# Side-chain replacements in a minibinder against a Dorea Spo0A domain

The target was the sporulation initiation factor Spo0A C-terminal domain-containing protein from Dorea.

Target sequence: MENATLQVLSKCNITPKYKGYTYLPVAVRLADQYMREPLCIMADIYPVIGQIYDESPRKVERAIRKVVEVGWQNNREYMVEIMGFGAKKCPGSAQFIDALVYYINWKMTHTSQQECRGILETQQ

Starting binder sequence: NLTKAQKERELDAVEKIAVAIKKKGDKVIASGNFASKEDKKETKEDFDKVYAEQFHAYRKLRAA

A model of the two together, with the target as the first chain:
């Protein structure tokens, strides 16, 4: 999941110069975990990241929003693929995080299903 | 004031992201695809800074 998120950033030409370079992968991982745990609330992700990195939740959101805006500018077609049908303008930070979690999980599930044919590996 | 489960999730996230950033940075530097020595140095400094931030965040969470 983390490697997939960094690959998305790479495809959008987003570099470690952006504070969101770190915050987005953390946000995606936390969002994925919260979806798997019934008592968690998505709205807590920015305060949690702020607590980790000694930043206000507002500054965390702004840093992630900047990364999303840069991605929209640099590779709009790819950002639309991630967001799905109907994406006509740059998404909000929370909207993008949610979409990216689903996109990565879908992609990993399809790759995982192909890799489940490990019969070739066993025959060695 | 984090719950035990929340602290474990945060430590796991920071650790895994630190590993992923290190691997990405090593690959980028090893590629040698830089316009100049100054560009390579700046890129390495950027990755080193982000990795150092991950390390400090991890130590802080573990100590808390």
């Amino acid at each position: 999941m983390e490697n997939a998120t960094l690959q998305v950033l790479s495809k959008c030409n987003i570099t470690p110069k952006y504070k969101g370079y770190t915050y987005l992968p953390v946000a995606v991982r936390l969002a994925d975990q919260y979806m798997r745990e019934p008592l968690c609330i998505m709205a807590d992700i920015y305060p949690v990241i702020g607590q980790i990195y000694d930043e206000s939740p507002r500054k965390v959101e702004r840093a992630i929003r900047k990364v999303v805006e840069v991605g929209w500018q640099n590779n709009r077609e790819y950002m639309v693929e991630i967001m799905g049908f109907g994406a006509k303008k740059c998404p909000g930070s929370a909207q993008f995080i949610d979409a990216l979690v689903y996109y990565i999980n879908w992609k990993m599930t399809h790759t995982s299903q192909q890799e489940c044919r490990g019969i070739l590996e066993t025959q060695q | 004031n984090l719950t035990k489960a929340q602290k474990e999730r945060e430590l796991d996230a920071v650790e895994k992201i630190a590993v992923a950033i290190k691997k990405k940075g090593d690959k980028v530097i090893a590629s040698g695809n830089f316009a100049s020595k100054e560009d390579k140095k700046e890129t390495k400094e950027d990755f080193d800074k982000v990795y150092a931030e991950q390390f400090h965040a991890y130590r802080k969470l573990r100590a808390a």

All structures and binding outcomes described here were computed rather than measured.

## 1. E42W and F47M

The starting binder served as the first working design. In its second helix, E42W replaced a glutamate paired with target K17, and F47M a ring resting on target P16 and Y21. The predicted interface was far worse than that of the working design. No reliable pose emerged, and either the lost charge pair or the lost ring may have contributed.

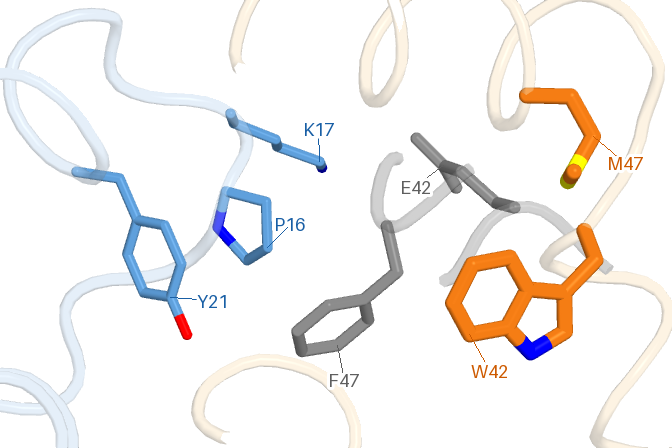
F47M and E42W overlaid on the earlier pose near target P16, K17 and Y21, with old side chains gray, new ones orange and target residues blue. The close-ups each come from a single predicted structure, whose polar contacts are dashed; the description keeps to bonds found in a majority of the models.

## 2. L2N and E42Y

L2N changed a binder loop residue that grazed target Q51, while E42Y replaced the salt-bridge partner of target K17. With these replacements, predicted affinity fell sharply. The binder could not be placed with confidence. As in variant 1, a bulky aromatic at binder position 42 may have fitted poorly.

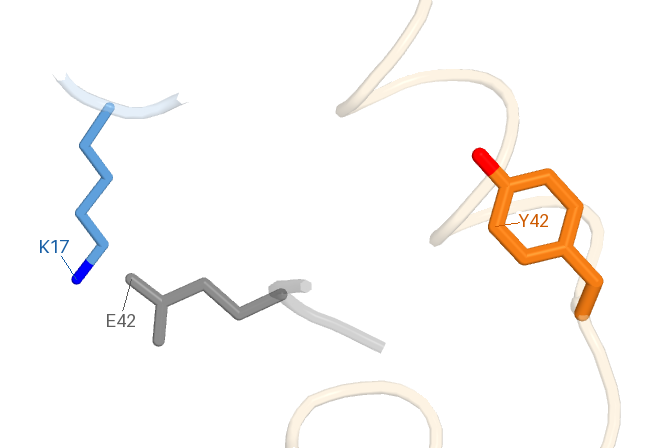
E42Y overlaid on the earlier pose beside target K17.

## 3. A20G, D46M and V50L

A20G, in the binder's first helix, removed a methyl group touching target E2. In the second, D46M and V50L changed residues lying against target K17 and P16, respectively. The combination was predicted to be highly detrimental to binding. It gave no dependable pose, perhaps because glycine loosened the helix or methionine removed a useful negative charge.

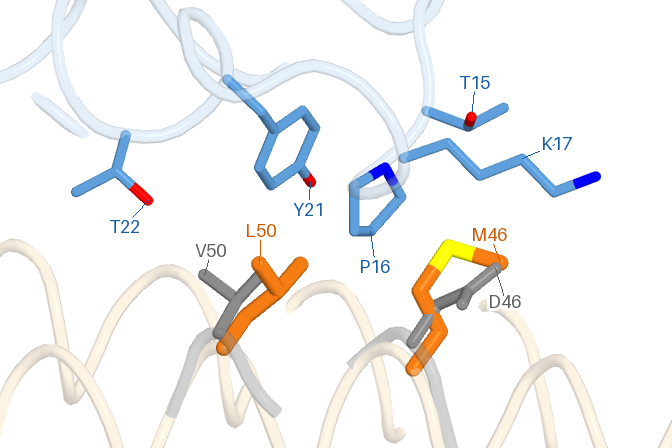
D46M and V50L overlaid on the earlier pose near target P16, K17, Y21 and T22.

## 4. D12K and V14T

In the first helix, D12K reversed a charge paired with target R29, and V14T made a contact with target I52 more polar. The modelled interface was much poorer than the working design's. The binding geometry was uncertain, but repulsion from the arginine and the cost of burying a hydroxyl were both plausible causes.

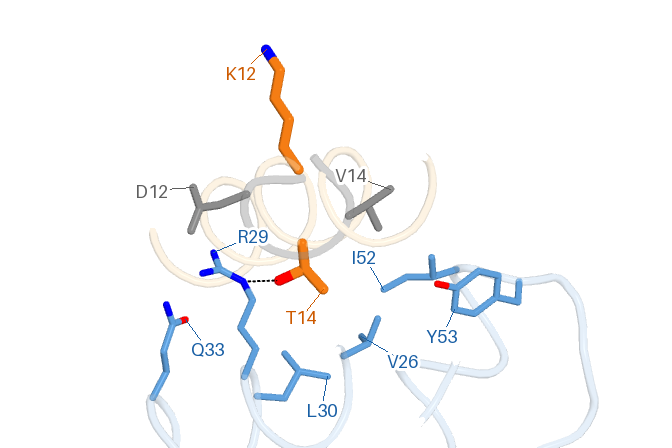
V14T and D12K with target V26, R29, I52 and Y53.

## 5. K16A and D46W

K16A removed a lysine that touched target E2 and lay against the like-charged target R29. D46W replaced the aspartate beside target K17. Computed affinity dropped steeply, and no trustworthy pose remained. Any relief of repulsion may have been outweighed by lost packing or by the bulk of tryptophan.

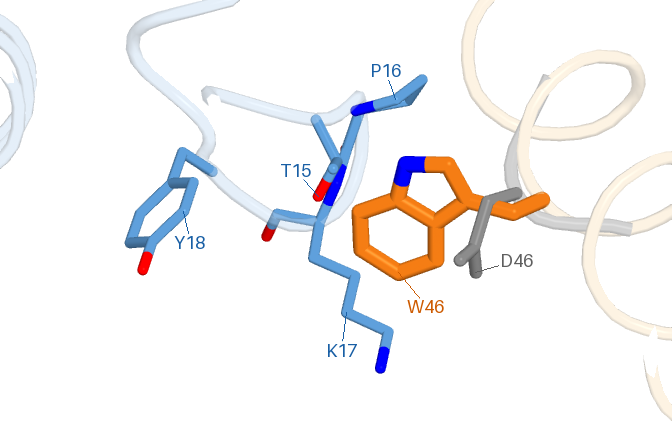
D46W overlaid on the earlier pose near target T15, P16, K17 and Y18.

## 6. I17S, E42D and Q54N

I17S shrank a first-helix residue packed against target E2, P25 and V26. E42D shortened the partner of target K17, and Q54N a second-helix side chain that touched and hydrogen-bonded to target Y53. Together they were predicted to be strongly beneficial, and the variant became the working design.

Binder S17 only brushed the target, D42 had no stable contact, and N54 kept the hydrogen bond. Binder K24 now met target L6, while binder V50 packed against target T22 and binder E53 hydrogen-bonded to it. The salt bridge from binder D12 to target R29 was lost. Shorter side chains may have let the helices settle more favorably, although no single replacement could be credited.

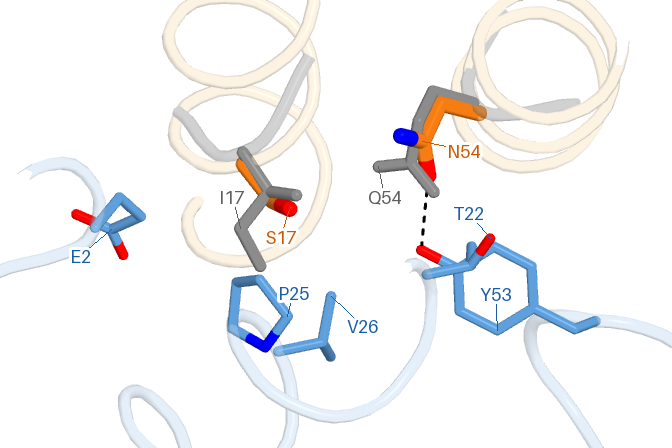
I17S and Q54N with target E2, T22, P25, V26 and Y53.

## 7. V14Y and I21F

V14Y and I21F enlarged two first-helix residues, the former touching target I52 and the latter target L6 and Y21. The predicted interface was far inferior to that of the new working design. No convincing pose was found, possibly because these sites lacked room for aromatic rings.

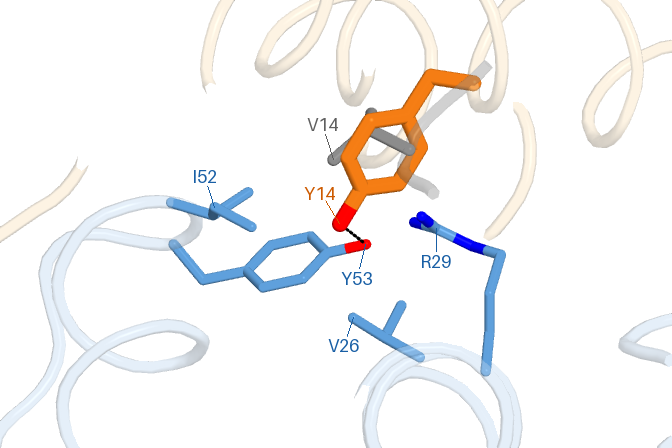
V14Y with target V26, R29, I52 and Y53.

## 8. E10A and K24E

Also in the first helix, E10A trimmed a glutamate lying on target V48 and I52, and K24E reversed the charge of a residue touching target L6. Predicted affinity rose, and both replacements were carried forward.

Binder A10 still met target I52, binder E24 still met target L6, and binder L2 settled against target V48 and Q51. Taking a carboxylate off a hydrophobic patch probably helped, although its effect was not separated from that of K24E.

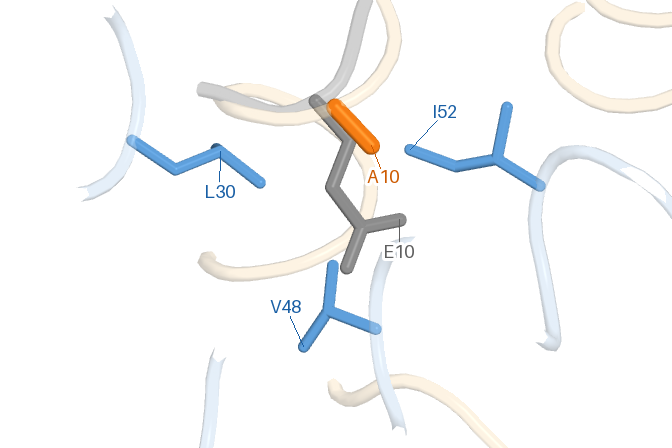
E10A with target L30, V48 and I52.

## 9. A10F, A13E and A57Q

A10F and A13E enlarged first-helix alanines, one facing target I52 and the other target R29 and L30. A57Q enlarged a second-helix alanine against target I52 and Y53. Applied to this binder, the set was predicted to be very harmful. No pose could be assigned reliably, suggesting crowding where the helices approached the target closely.

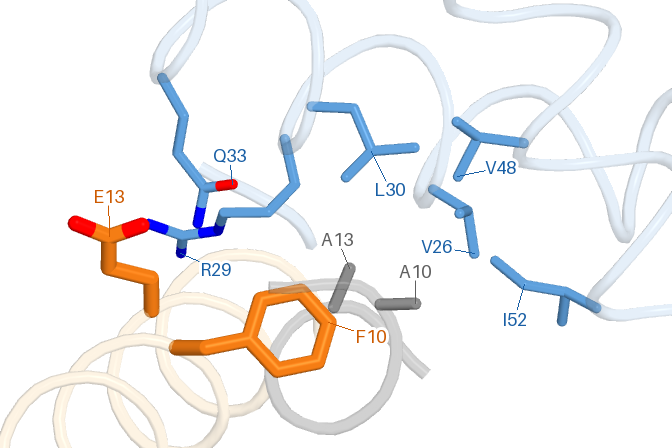
A10F and A13E overlaid on the earlier pose near target R29, L30, V48 and I52.

## 10. S17P and D46Y

S17P replaced the serine that skimmed target E2, T22, P25 and V26, and D46Y the aspartate on target P16 and K17. The computed interface was far worse than the working design's.

Proline packed against target E2, P25 and V26, and tyrosine kept the aspartate's neighbors. Binder D12 regained its salt bridge, while binder K60 lost a hydrogen bond to the backbone of target Q51. Proline, which lacks a backbone amide hydrogen, may have strained the first helix.

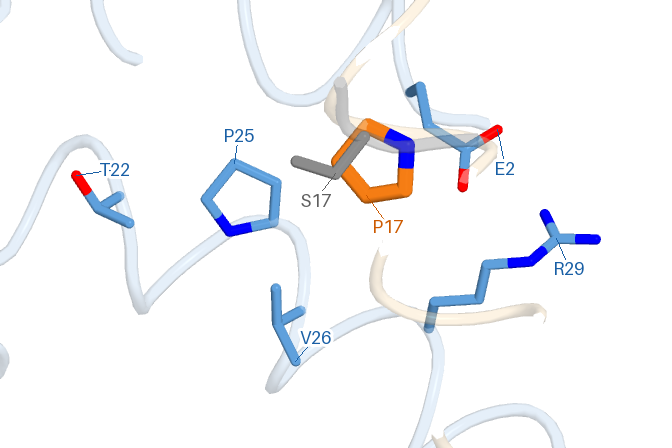
S17P with target E2, T22, P25 and V26.

## 11. E24K, D46K and K60L

E24K restored lysine beside target L6, and D46K reversed the charge next to target P16 and K17. K60L replaced a second-helix lysine bonded to target D54 and to the backbone of target Q51 and I52. Expected affinity fell greatly.

Binder positions 24 and 46 kept their packing, but L60 made no lasting contact, and binder R9 lost its salt bridge to target E37. Lost polar bonds and a positive charge near target K17 were likely liabilities.

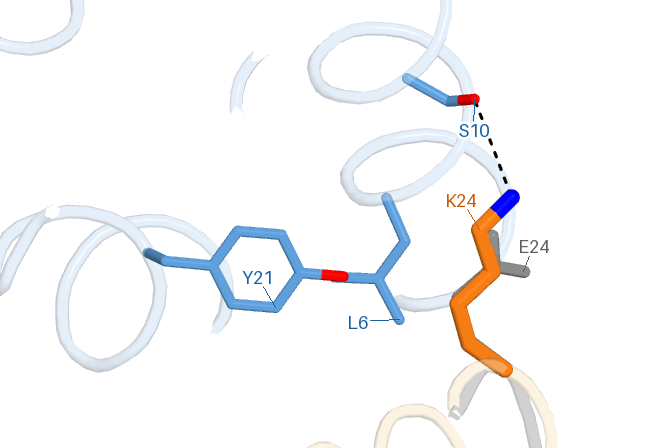
E24K with target L6, S10 and Y21.

## 12. A10M, E53H and K60F

A10M lengthened the residue on target I52, E53H replaced the second-helix hydrogen-bond partner of target T22, and K60F replaced the lysine paired with target D54. These replacements were predicted to be detrimental to binding.

Methionine reached target V48 and I52, while binder L2 lost its packing. Histidine lay against target Y53, and phenylalanine scarcely reached target Q51. The added nonpolar contact apparently did not repay the lost polar bonds.

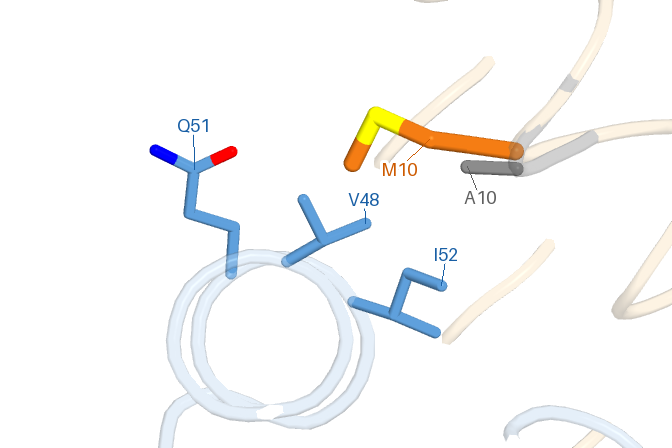
A10M with target V48, Q51 and I52.

## 13. R9Y, F47R and K60R

R9Y replaced a first-helix arginine that touched target Q33 and paired with target E37. F47R replaced the ring on target P16 and Y21, and K60R the lysine bonded to target Q51, I52 and D54. The modelled interface was much worse than that of the working design.

Tyrosine hydrogen-bonded to target E37 and met target Q33 and L39. Binder R47 retained only target P16, and binder R60 only the backbone bond to target I52. Losing two salt bridges and the aromatic packing could account for the decline.

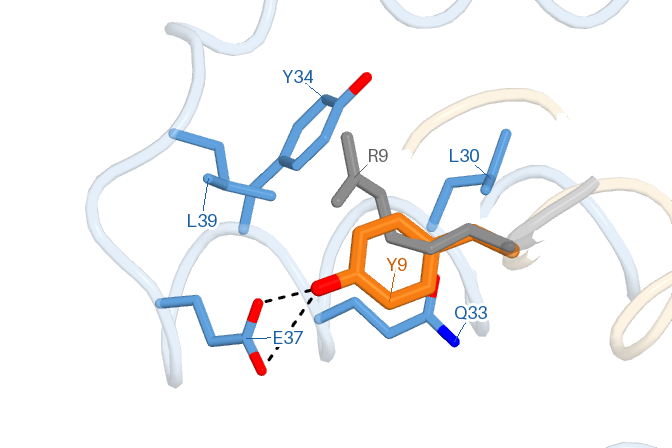
R9Y with target Q33, E37 and L39.

## 14. Q6R and L61V

Q6R changed a first-helix residue in light contact with target Y34 and V48, and L61V shortened a second-helix residue on target I52. Predicted affinity declined steeply. Arginine only grazed target Y34, D44 and V48, valine still met target I52, and binder V50 gained target P16. These contacts did not explain so large a loss.

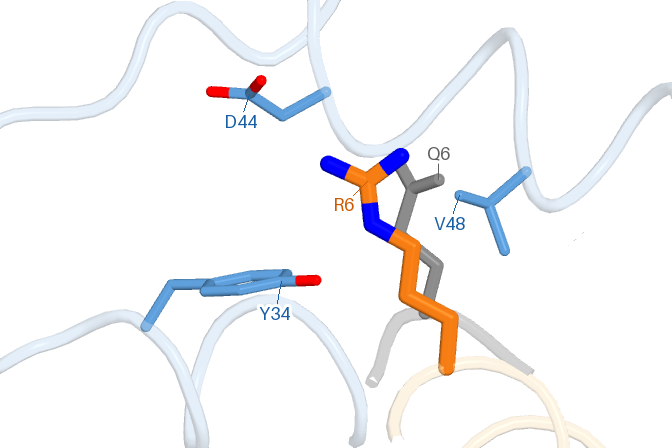
Q6R with target Y34, D44 and V48.

## 15. R9K, A10G and A57T

R9K shortened the partner of target E37, A10G removed the methyl on target I52, and A57T enlarged the residue facing target I52 and Y53. The set was predicted to impair binding.

Lysine touched target Q33 but formed no salt bridge, glycine made only faint contact, and threonine kept the alanine's neighbors. Packing elsewhere shifted, with gains and losses. Lysine's shorter reach and the weaker helix preferences of glycine and threonine may all have mattered.

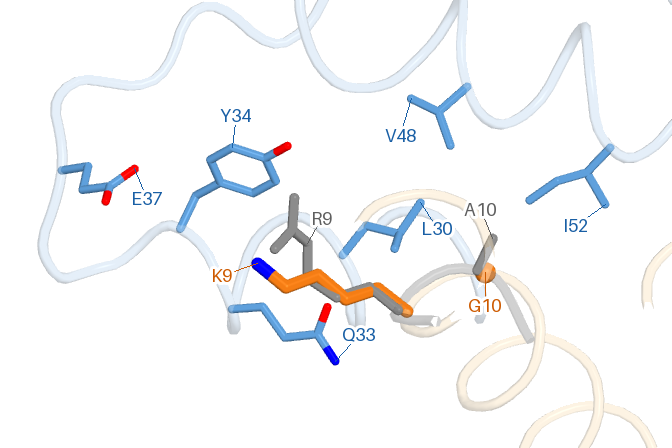
R9K and A10G with target L30, Q33, E37 and I52.

## 16. I21L and V50M

I21L altered the branching of the residue on target L6 and Y21, and V50M lengthened the one on target T22. The predicted interface was far poorer than the working design's. Leucine kept both contacts and methionine added target Y21, but binder E53 lost its hydrogen bond to target T22, perhaps displaced by the longer side chain.

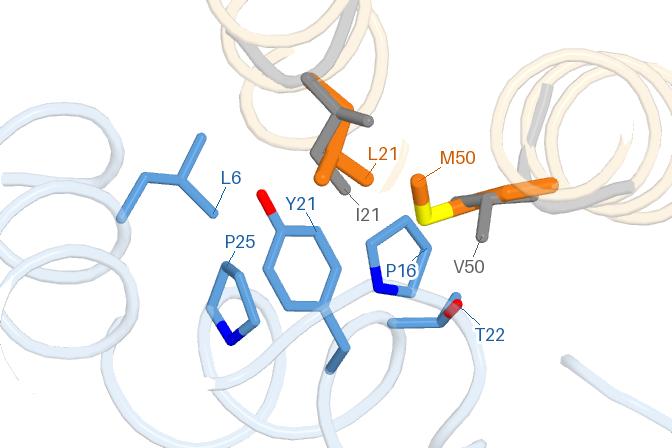
V50M and I21L with target L6, Y21 and T22.

## 17. A13E and V50T

A13E introduced a charge where alanine met target R29 and L30, and V50T a hydroxyl where valine met target T22. With this pair, computed affinity fell sharply.

Glutamate lay against target V26 and R29 without forming a salt bridge, and threonine shifted to target P16. Binder R9, A20 and I21 lost their respective contacts with target E37, E2 and L6, suggesting that the glutamate had pushed the first helix out of place.

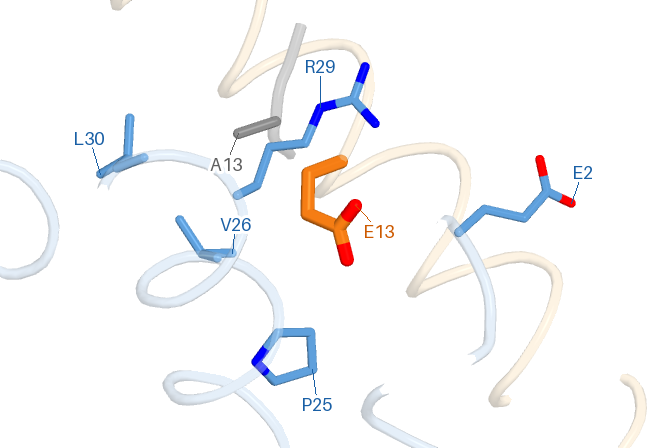
A13E with target V26, R29 and L30.

## 18. Q6V and V50I

Q6V replaced the glutamine that skirted target Y34 and V48, and V50I added one carbon to the residue on target T22. The pair was predicted to be roughly neutral, and the working design was retained.

Valine packed against target V48, and isoleucine against target P16, Y21 and T22. These gains may have been offset by the loss of the bonds from binder R9 to target E37 and from binder E53 to target T22.

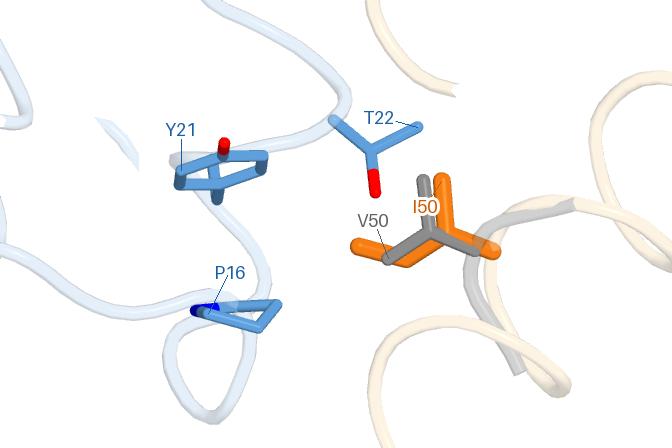
V50I with target P16, Y21 and T22.

## 19. S17Q, E24K and V50I

S17Q enlarged the serine near target P25 and V26, while E24K and V50I changed the residues on target L6 and T22, respectively. The modelled interface was far worse than that of the working design.

Glutamine packed against target P25 and V26 and hydrogen-bonded to the backbone of target T22. Lysine bonded to target S10, and isoleucine met target P16 and Y21. However, binder A13 lost target L30, and binder I21 lost target L6 and Y21. Renewed bulk at binder position 17 may have lifted these neighbors away.

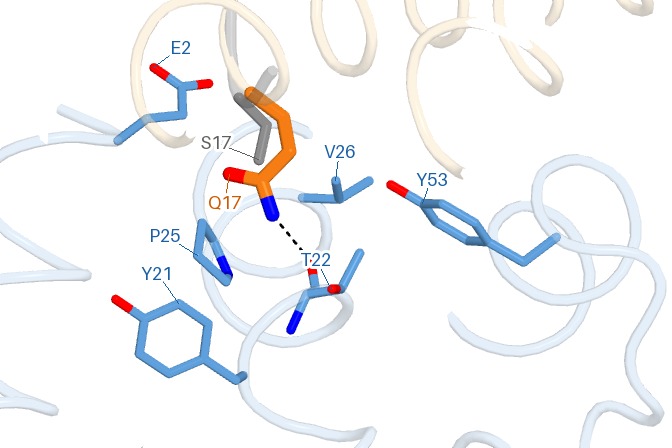
S17Q with target T22, P25 and V26.

## What the predictions favored

The best design was variant 8, which carried E10A, I17S, K24E, E42D and Q54N. It had a confidently modelled interface and was predicted to bind far better than the starting binder.

Final binder sequence: NLTKAQKERALDAVEKSAVAIKKEGDKVIASGNFASKEDKKDTKEDFDKVYAENFHAYRKLRAA

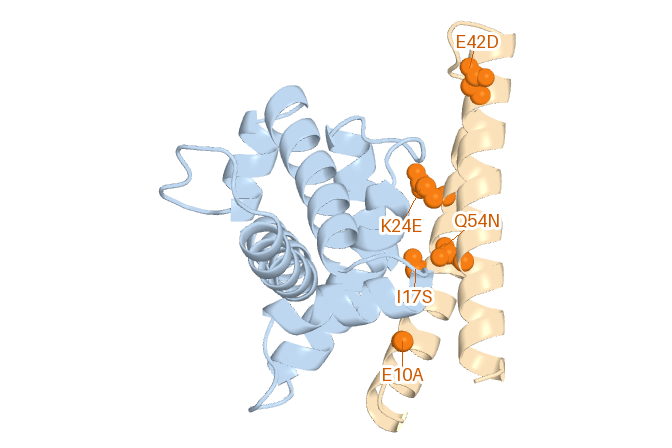
The final complex, with the target pale blue, the binder pale orange and side chains that differ from the start as orange spheres.

The predictions favored two helices lying close to the target through compact nonpolar side chains. Binder A10, V14, A57 and L61 surrounded target I52, and binder A13 fitted against target R29 and L30. Binder I21, F47 and V50 together covered target L6, P16, Y21 and T22. Small residues were preferred at binder positions 10, 13 and 17, although every such preference was inferred from combined replacements.

Around this packing, the preferred polar residues were binder R9 for target E37, binder K60 for target D54 and the nearby backbone, and binder E53 and N54 for hydrogen bonds to target T22 and Y53. Aspartate at binder position 46 appeared to suit target K17.

The predictions argued against aromatic bulk at binder positions 10, 14, 21 and 42, glutamate at 13, proline or glutamine at 17, and replacement of binder R9, D46, F47 or K60. Added contacts generally brought no predicted benefit when they came at the expense of existing packing or polar bonds.